Scientist: What is the starting design, and how does it sit? The target is a heme NO-binding domain-containing protein from Halobacteriales: MHGIVLKGLKDFVVTHHGHEAWQAIQTEAGLKGKIYVPVTEYPDEEVMTLVGAASSITDTDVPDLLEEFGRFLVTPLLETYGVHVNKDWTGLELVANVEKYIHTSLRAKEISAYTPPELQSGWIESDRVGIIYDSDRKLCHFARGLMVGIGQYFNDPLRIEEPSCMHNGDNQCRFVVSRAGTI

The binder is a nanobody, numbered sequentially along its chain: QVQLQESGGGLVQAGGSLRLSCAASEHTFNIFLVGWFRQAPGKEREFVAAIDLRDGELYYADSVKGRFTISRDNAKRTQYLQMSSLKPEDTAVYYCAAVGVVLDDGHIYDKFYWGQGTQVTVSS

This is the structural model for those sequences.
Amino acid sequence: MHGIVLKGLKDFVVTHHGHEAWQAIQTEAGLKGKIYVPVTEYPDEEVMTLVGAASSITDTDVPDLLEEFGRFLVTPLLETYGVHVNKDWTGLELVANVEKYIHTSLRAKEISAYTPPELQSGWIESDRVGIIYDSDRKLCHFARGLMVGIGQYFNDPLRIEEPSCMHNGDNQCRFVVSRAGTI
Amino acid sequence: QVQLQESGGGLVQAGGSLRLSCAASEHTFNIFLVGWFRQAPGKEREFVAAIDLRDGELYYADSVKGRFTISRDNAKRTQYLQMSSLKPEDTAVYYCAAVGVVLDDGHIYDKFYWGQGTQVTVSS
């Protein structure tokens, strides 16, 4: 997991629950005093251990926590990596290209010769985007949070339908994303 | 092209102090982090200190925390490493680093830019 995600998780917890909550979360996770450098890689299990501890300490379900975190993380991701985003795009157009800009930032730096894609995106229609999420990490709620946060960032609120999800026993999570119809 | 130039290395007695400087060319675009790494003989390059330019947050390796201070003059595009209470185990080549965001072959990734390094030797 890229260190920007772990730095983002710390910042999310500190913003919403304060420094004491973050220290308690690290202590419960067995990671007391660990510093997350945003350009370093960390084991995926560290992120999930911290999320589990945060869920317990903040009394927030893991799905809700991941969605809230995904919404929060959009701003720092776009401030760092958004320099190469097409400036003429809407929120929906960025979501249609999310694999190129967001997925790369969240992926491990070193990819093996064969690694299945975790997230795929593409236009279904001129105003609808299909998203397929298929990963052992089961981060569908985080992915949903990122897409909602993109809509908020661009002032282009998005409607997200989820016709299938791995958490409901399906083989993968599928999203259909469209504009919510606001101005 | 980004060019980083270190200065301020040298020989110092244990318990002494040194200040390293690193200046970047004006060709450094989209830099979001600057820092220092070091490499002792026969060891891998290791993280020492960094500044996240997005929010100003400072990072230190456990081995240098409380003894080293990183700072930056953004107008001069220069970062500094103030080293105090130096120990023989701090002996290494110290590398200035900058990290930027690049687009290559349709992919966005982190790009590390390195200086040539400056030798710091701490004698007992």

Colleague: Structures and binding outcomes here are all computer predictions, not measurements. Binder F32, L33, F47 and Y59 gather around the target's I35 to V39 loop. In CDR2, D55 and E57 form salt bridges with target K7, while CDR3 lies against target T80, Y81, H84 and Y101. Each round is compared with the template, the best design so far.

Scientist: The first round changes E to Q at position 57, which pairs with target K7 and K10, and I to T at 108, which rests on target Y81, H84 and Y101. True or false: this outperforms the template?

Colleague: False, they are predicted to tie, so the template stays. Q57 gives up the salt bridges, while T108 hydrogen-bonds to target S105 and the Y101 backbone. Gains may offset losses.

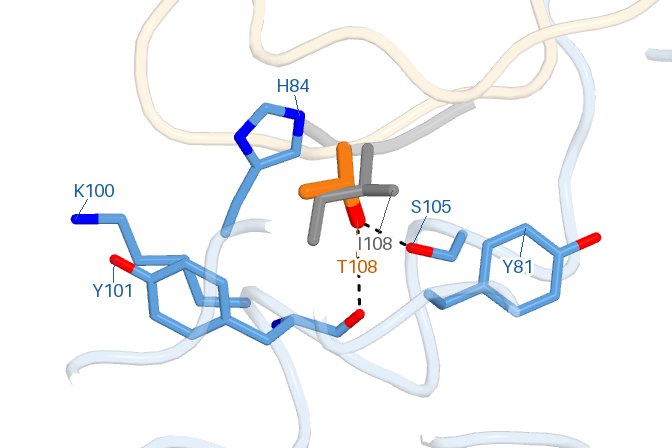
I to T at 108 near target Y81, H84, Y101 and S105, with the old side chain gray, the new orange and the target blue. Throughout, dashed lines are the polar contacts of just the one model drawn; a bond that most other predictions lack is treated as absent in the text.

Scientist: Next is G to V at position 106 in CDR3, which grazes target K100. How does binding compare?

Colleague: It is predicted to be weaker, with no reliable pose. The loop may need glycine's flexibility or small size.

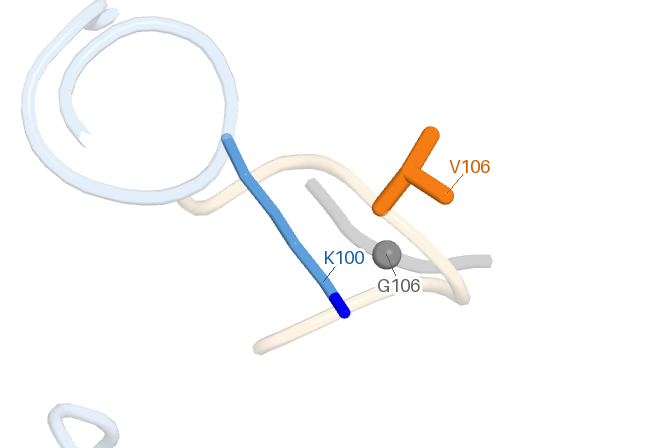
G to V at 106 beside target K100.

Scientist: Is F to W at position 32, a CDR1 residue touching target V39 and T80, an improvement?

Colleague: Yes, a predicted improvement, and it becomes the template. W32 keeps those contacts and adds target P38. The larger ring probably fills the space between loop and helix better.

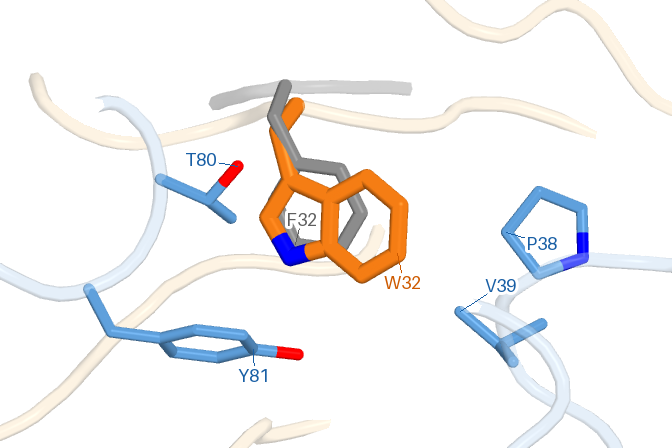
F to W at 32 among target P38, V39, T80 and Y81.

Scientist: Now come R to S at position 54, L to D at 103 and I to A at 108. R54 touches target I4 and hydrogen-bonds to T80, L103 meets target H84, and I108 covers target Y81, H84 and Y101. Is binding preserved?

Colleague: No, predicted binding drops sharply, and no dependable pose emerges. Stripping away so much packing surface may be responsible, but no single replacement can be blamed.

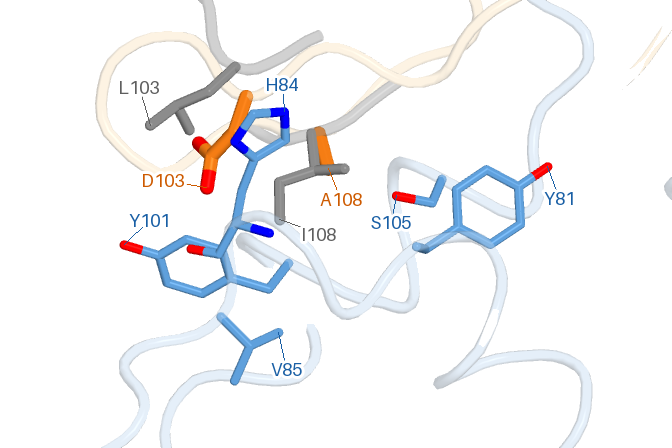
I to A at 108 and L to D at 103, laid onto the earlier pose near target Y81, H84 and Y101.

Scientist: Take R to P at position 54 alone, where arginine contacts target I4 and T80. True or false: this beats the template?

Colleague: False, it is expected to underperform. P54 makes no lasting contact, and binder Y59 loses a hydrogen bond to target K7. In this setting, proline seems to offer nothing in exchange for arginine's reach.

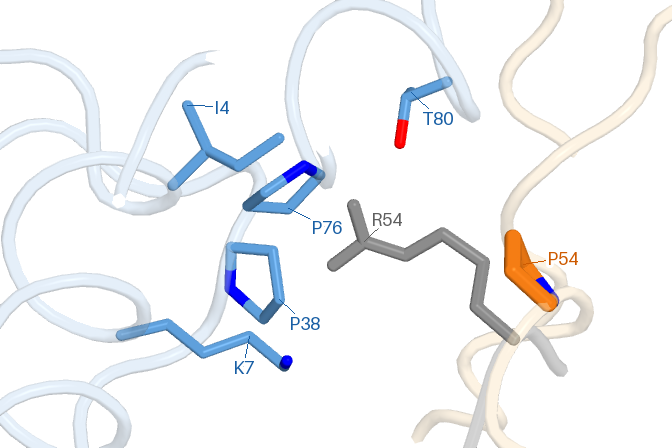
R to P at 54 near target I4, K7 and T80.

Scientist: How does L to E at position 103, against target H84, compare?

Colleague: It is modelled to bind much as the template does, and isn't kept. E103 still lies against that histidine, so the contact apparently needn't come from a hydrophobic residue.

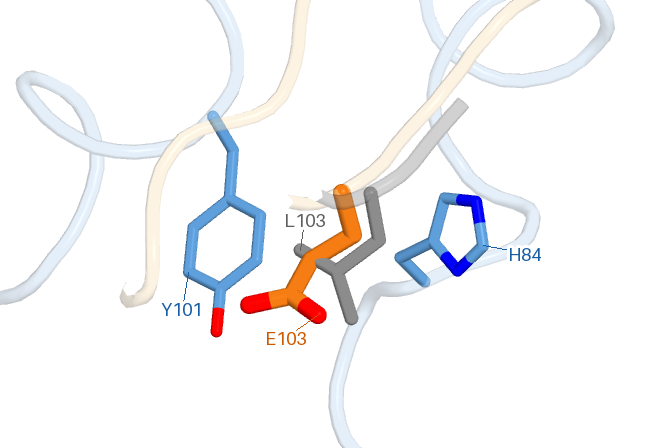
L to E at 103 near target H84 and Y101.

Scientist: Does E to D at position 57, the partner of target K7 and K10, improve things?

Colleague: No, predicted binding is neither better nor worse. The shorter acid keeps only the bridge to K7, suggesting that the one to K10 adds little.

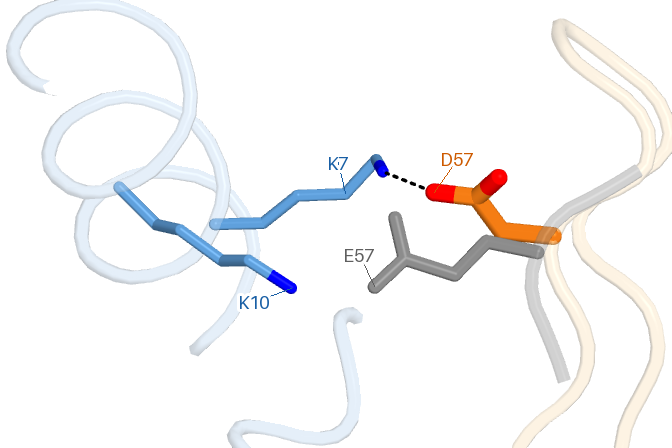
E to D at 57 facing target K7 and K10.

Scientist: Is binding preserved with L to F at position 33, which sits on target P38 and V39?

Colleague: Preserved and improved, the predictions say, so this is the new template. F33 also reaches target V37. A broad ring likely covers this nonpolar stretch more fully.

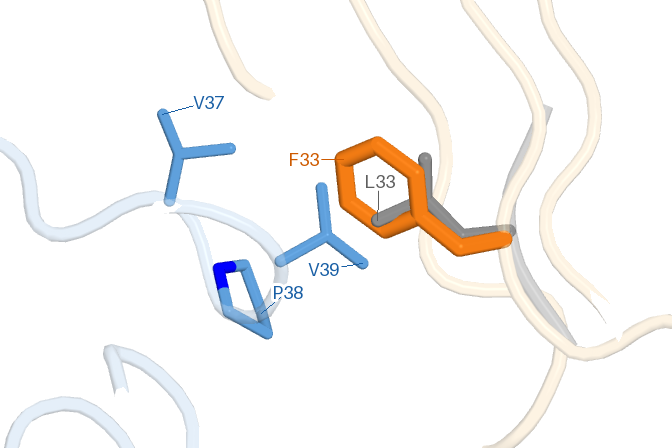
L to F at 33 against target V37, P38 and V39.

Scientist: This round combines N to Y at position 30, which touches target V83, with L to E at 103, on target H84. True or false: the pair outperforms the template?

Colleague: False, a tie is predicted, and neither is kept. Y30 adds target T80 and E103 holds its contact, but the extra packing brings no evident benefit.

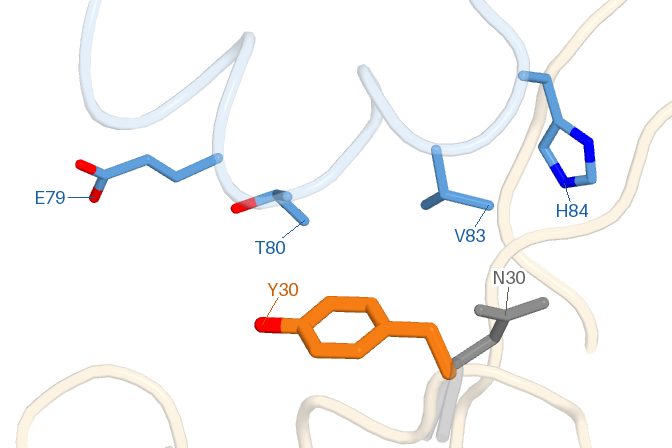
N to Y at 30 near target E79, T80, V83 and H84.

Scientist: Consider N to R at position 30, F to T at 33 and K to P at 111. N30 meets target V83, F33 spans target V37 to V39, and K111 has no regular partner. How does this bind?

Colleague: Far more weakly, by prediction, and its placement is uncertain. Losing the ring at 33 is a plausible cause, though the new charge or a proline distorting CDR3 could also contribute.

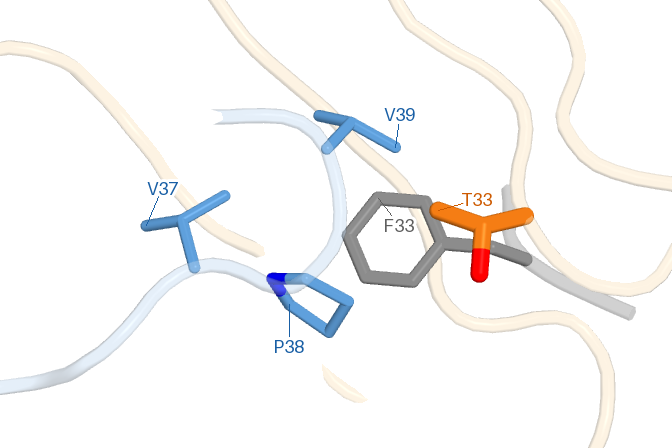
F to T at 33 beside target V37, P38 and V39.

Scientist: Is N to Y at position 30, on target V83, an improvement by itself?

Colleague: No, computed binding is about level, so the template stands. Tyrosine again adds target T80, which seems insufficient to matter.

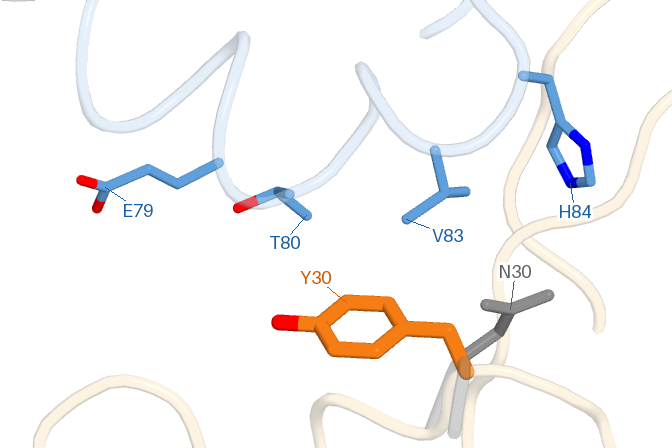
N to Y at 30 alongside target T80 and V83.

Scientist: What about T to N at position 28 in CDR1, which has no persistent target contact? Is binding preserved?

Colleague: Yes, essentially preserved in the prediction, and the template is unchanged. N28 stays clear of the target too, which probably explains it.

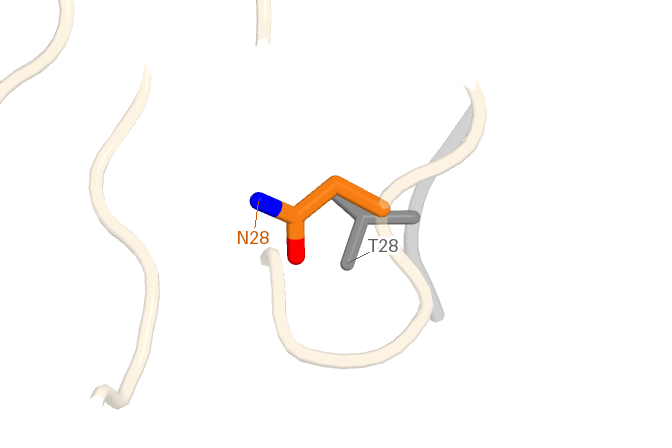
T to N at 28, with no target residue close enough to draw.

Scientist: Next, N to Y at position 30 joins D to N at 52 and Y to R at 109. N30 touches target V83, D52 brushes target K7 and P38, and Y109 skims target H103 and T104. True or false: this surpasses the template?

Colleague: True, it is predicted to, and all three carry forward. Y30 hydrogen-bonds to the backbone of target E79, N52 remains a glancing contact, and R109 lies against target E110, where its positive charge may help. Binder R54 also shifts into a salt bridge with target E79. Since Y30 alone is neutral, the gain probably involves the other replacements, but their shares are unknown.

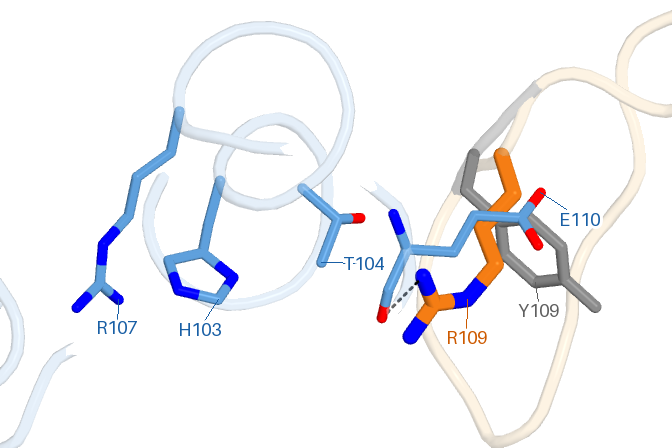
Y to R at 109 near target H103, T104, R107 and E110.

Scientist: Then come R to H at position 54, I to V at 108 and D to E at 110. R54 pairs with target E79, I108 lies on target Y81, H84 and Y101, and D110 hydrogen-bonds to target H2 and Y81. How does the variant compare?

Colleague: Its predicted binding is weaker. Binder E110 keeps its hydrogen bonds, but H54 trades the salt bridge for a bond to the E79 backbone. V108 makes backbone bonds while leaving target Y81 and H84. That lost packing may matter, though it isn't isolated.

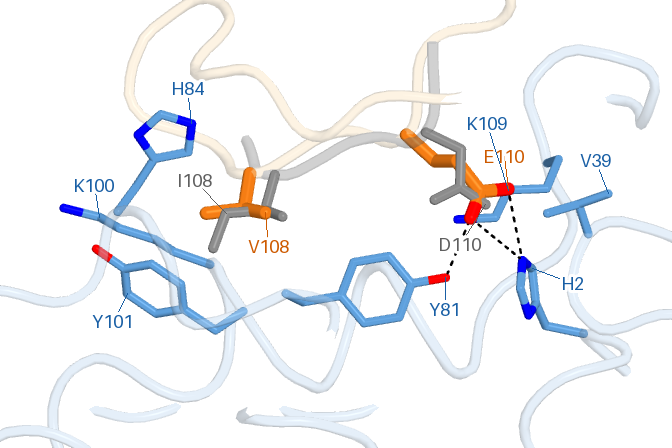
I to V at 108 and D to E at 110 near target H2, Y81, H84 and Y101.

Scientist: Does R to P at position 54, now paired with target E79, plus H to Y at 107, which touches target T104, make an improvement?

Colleague: Yes, a predicted improvement, and both enter the template. P54 rests on target E79, while Y107 hydrogen-bonds to target E99 and lies against K100 and H103. Because proline alone fares worse in an earlier template, tyrosine's reach along this helix is the likelier reason. Still, proline now has a contact and may suit its changed surroundings.

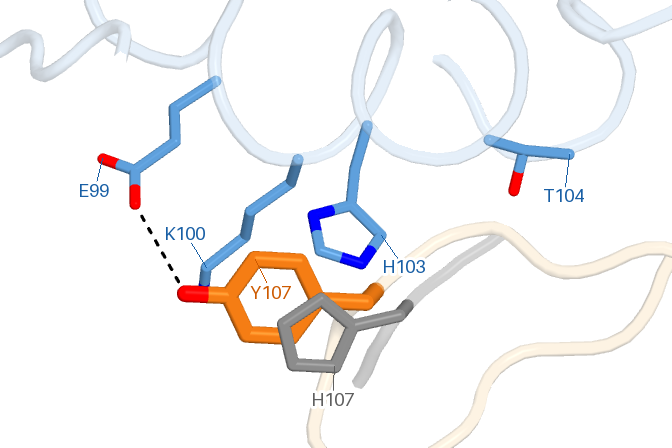
H to Y at 107 near target E99, K100, H103 and T104.

Scientist: Now take Y to E at position 59, V to T at 101 and R to H at 109. Y59 contacts target K7, Y36 and P38; V101 touches target Y81 and V83, with a backbone bond to H84; R109 grazes target T104. Is binding preserved?

Colleague: No, it is predicted to fall steeply. E59 gains a salt bridge to target K10 and touches I35, but abandons the tyrosine's partners. T101 leaves target V83, H109 has no stable contact, and binder Y107 loses its bond to target E99. The new charge pair apparently cannot repay these combined losses.

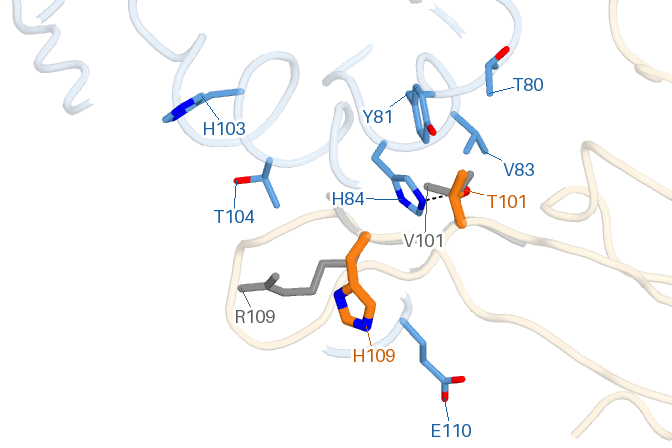
V to T at 101 and R to H at 109 near target Y81, V83, H84 and T104.

Scientist: Which design is best overall?

Colleague: The template carrying Y30, W32, F33, N52, P54, Y107 and R109. It is predicted to bind far better than the start, with a confidently modelled interface: QVQLQESGGGLVQAGGSLRLSCAASEHTFYIWFVGWFRQAPGKEREFVAAINLPDGELYYADSVKGRFTISRDNAKRTQYLQMSSLKPEDTAVYYCAAVGVVLDDGYIRDKFYWGQGTQVTVSS

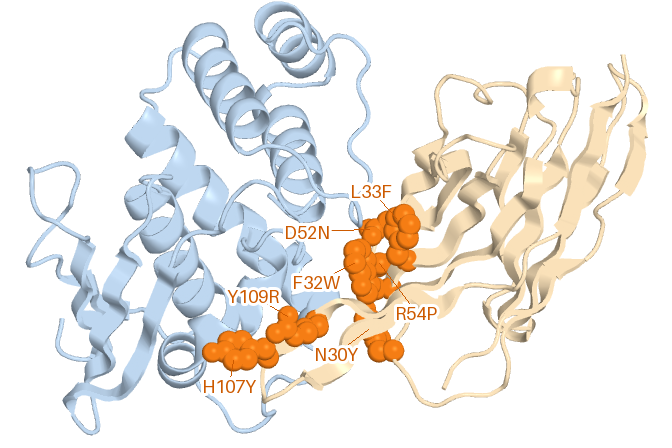
The final complex, with the target pale blue, the binder pale orange and side chains that differ from the start as orange spheres.

Scientist: So what does this target want from a binder?

Colleague: The predictions most clearly favor large aromatics over the target's V37 to V39 loop: tryptophan at binder position 32 and phenylalanine at 33, each helpful alone. With less certainty, they favor tyrosine at 59 beside that loop, tyrosine at 107 reaching target E99, and nonpolar V101 and I108 around target Y81 and H84. The best design also keeps acids at 55 and 57 facing target K7, and at 110 bonding to target H2 and Y81.

Its Y30, N52, P54 and R109 are supported only in combination, while positions 28, 57 and 103 tolerate some change. Avoid valine in place of G106, and be wary of shrinking several packing residues at once or exchanging an aromatic contact for a salt bridge.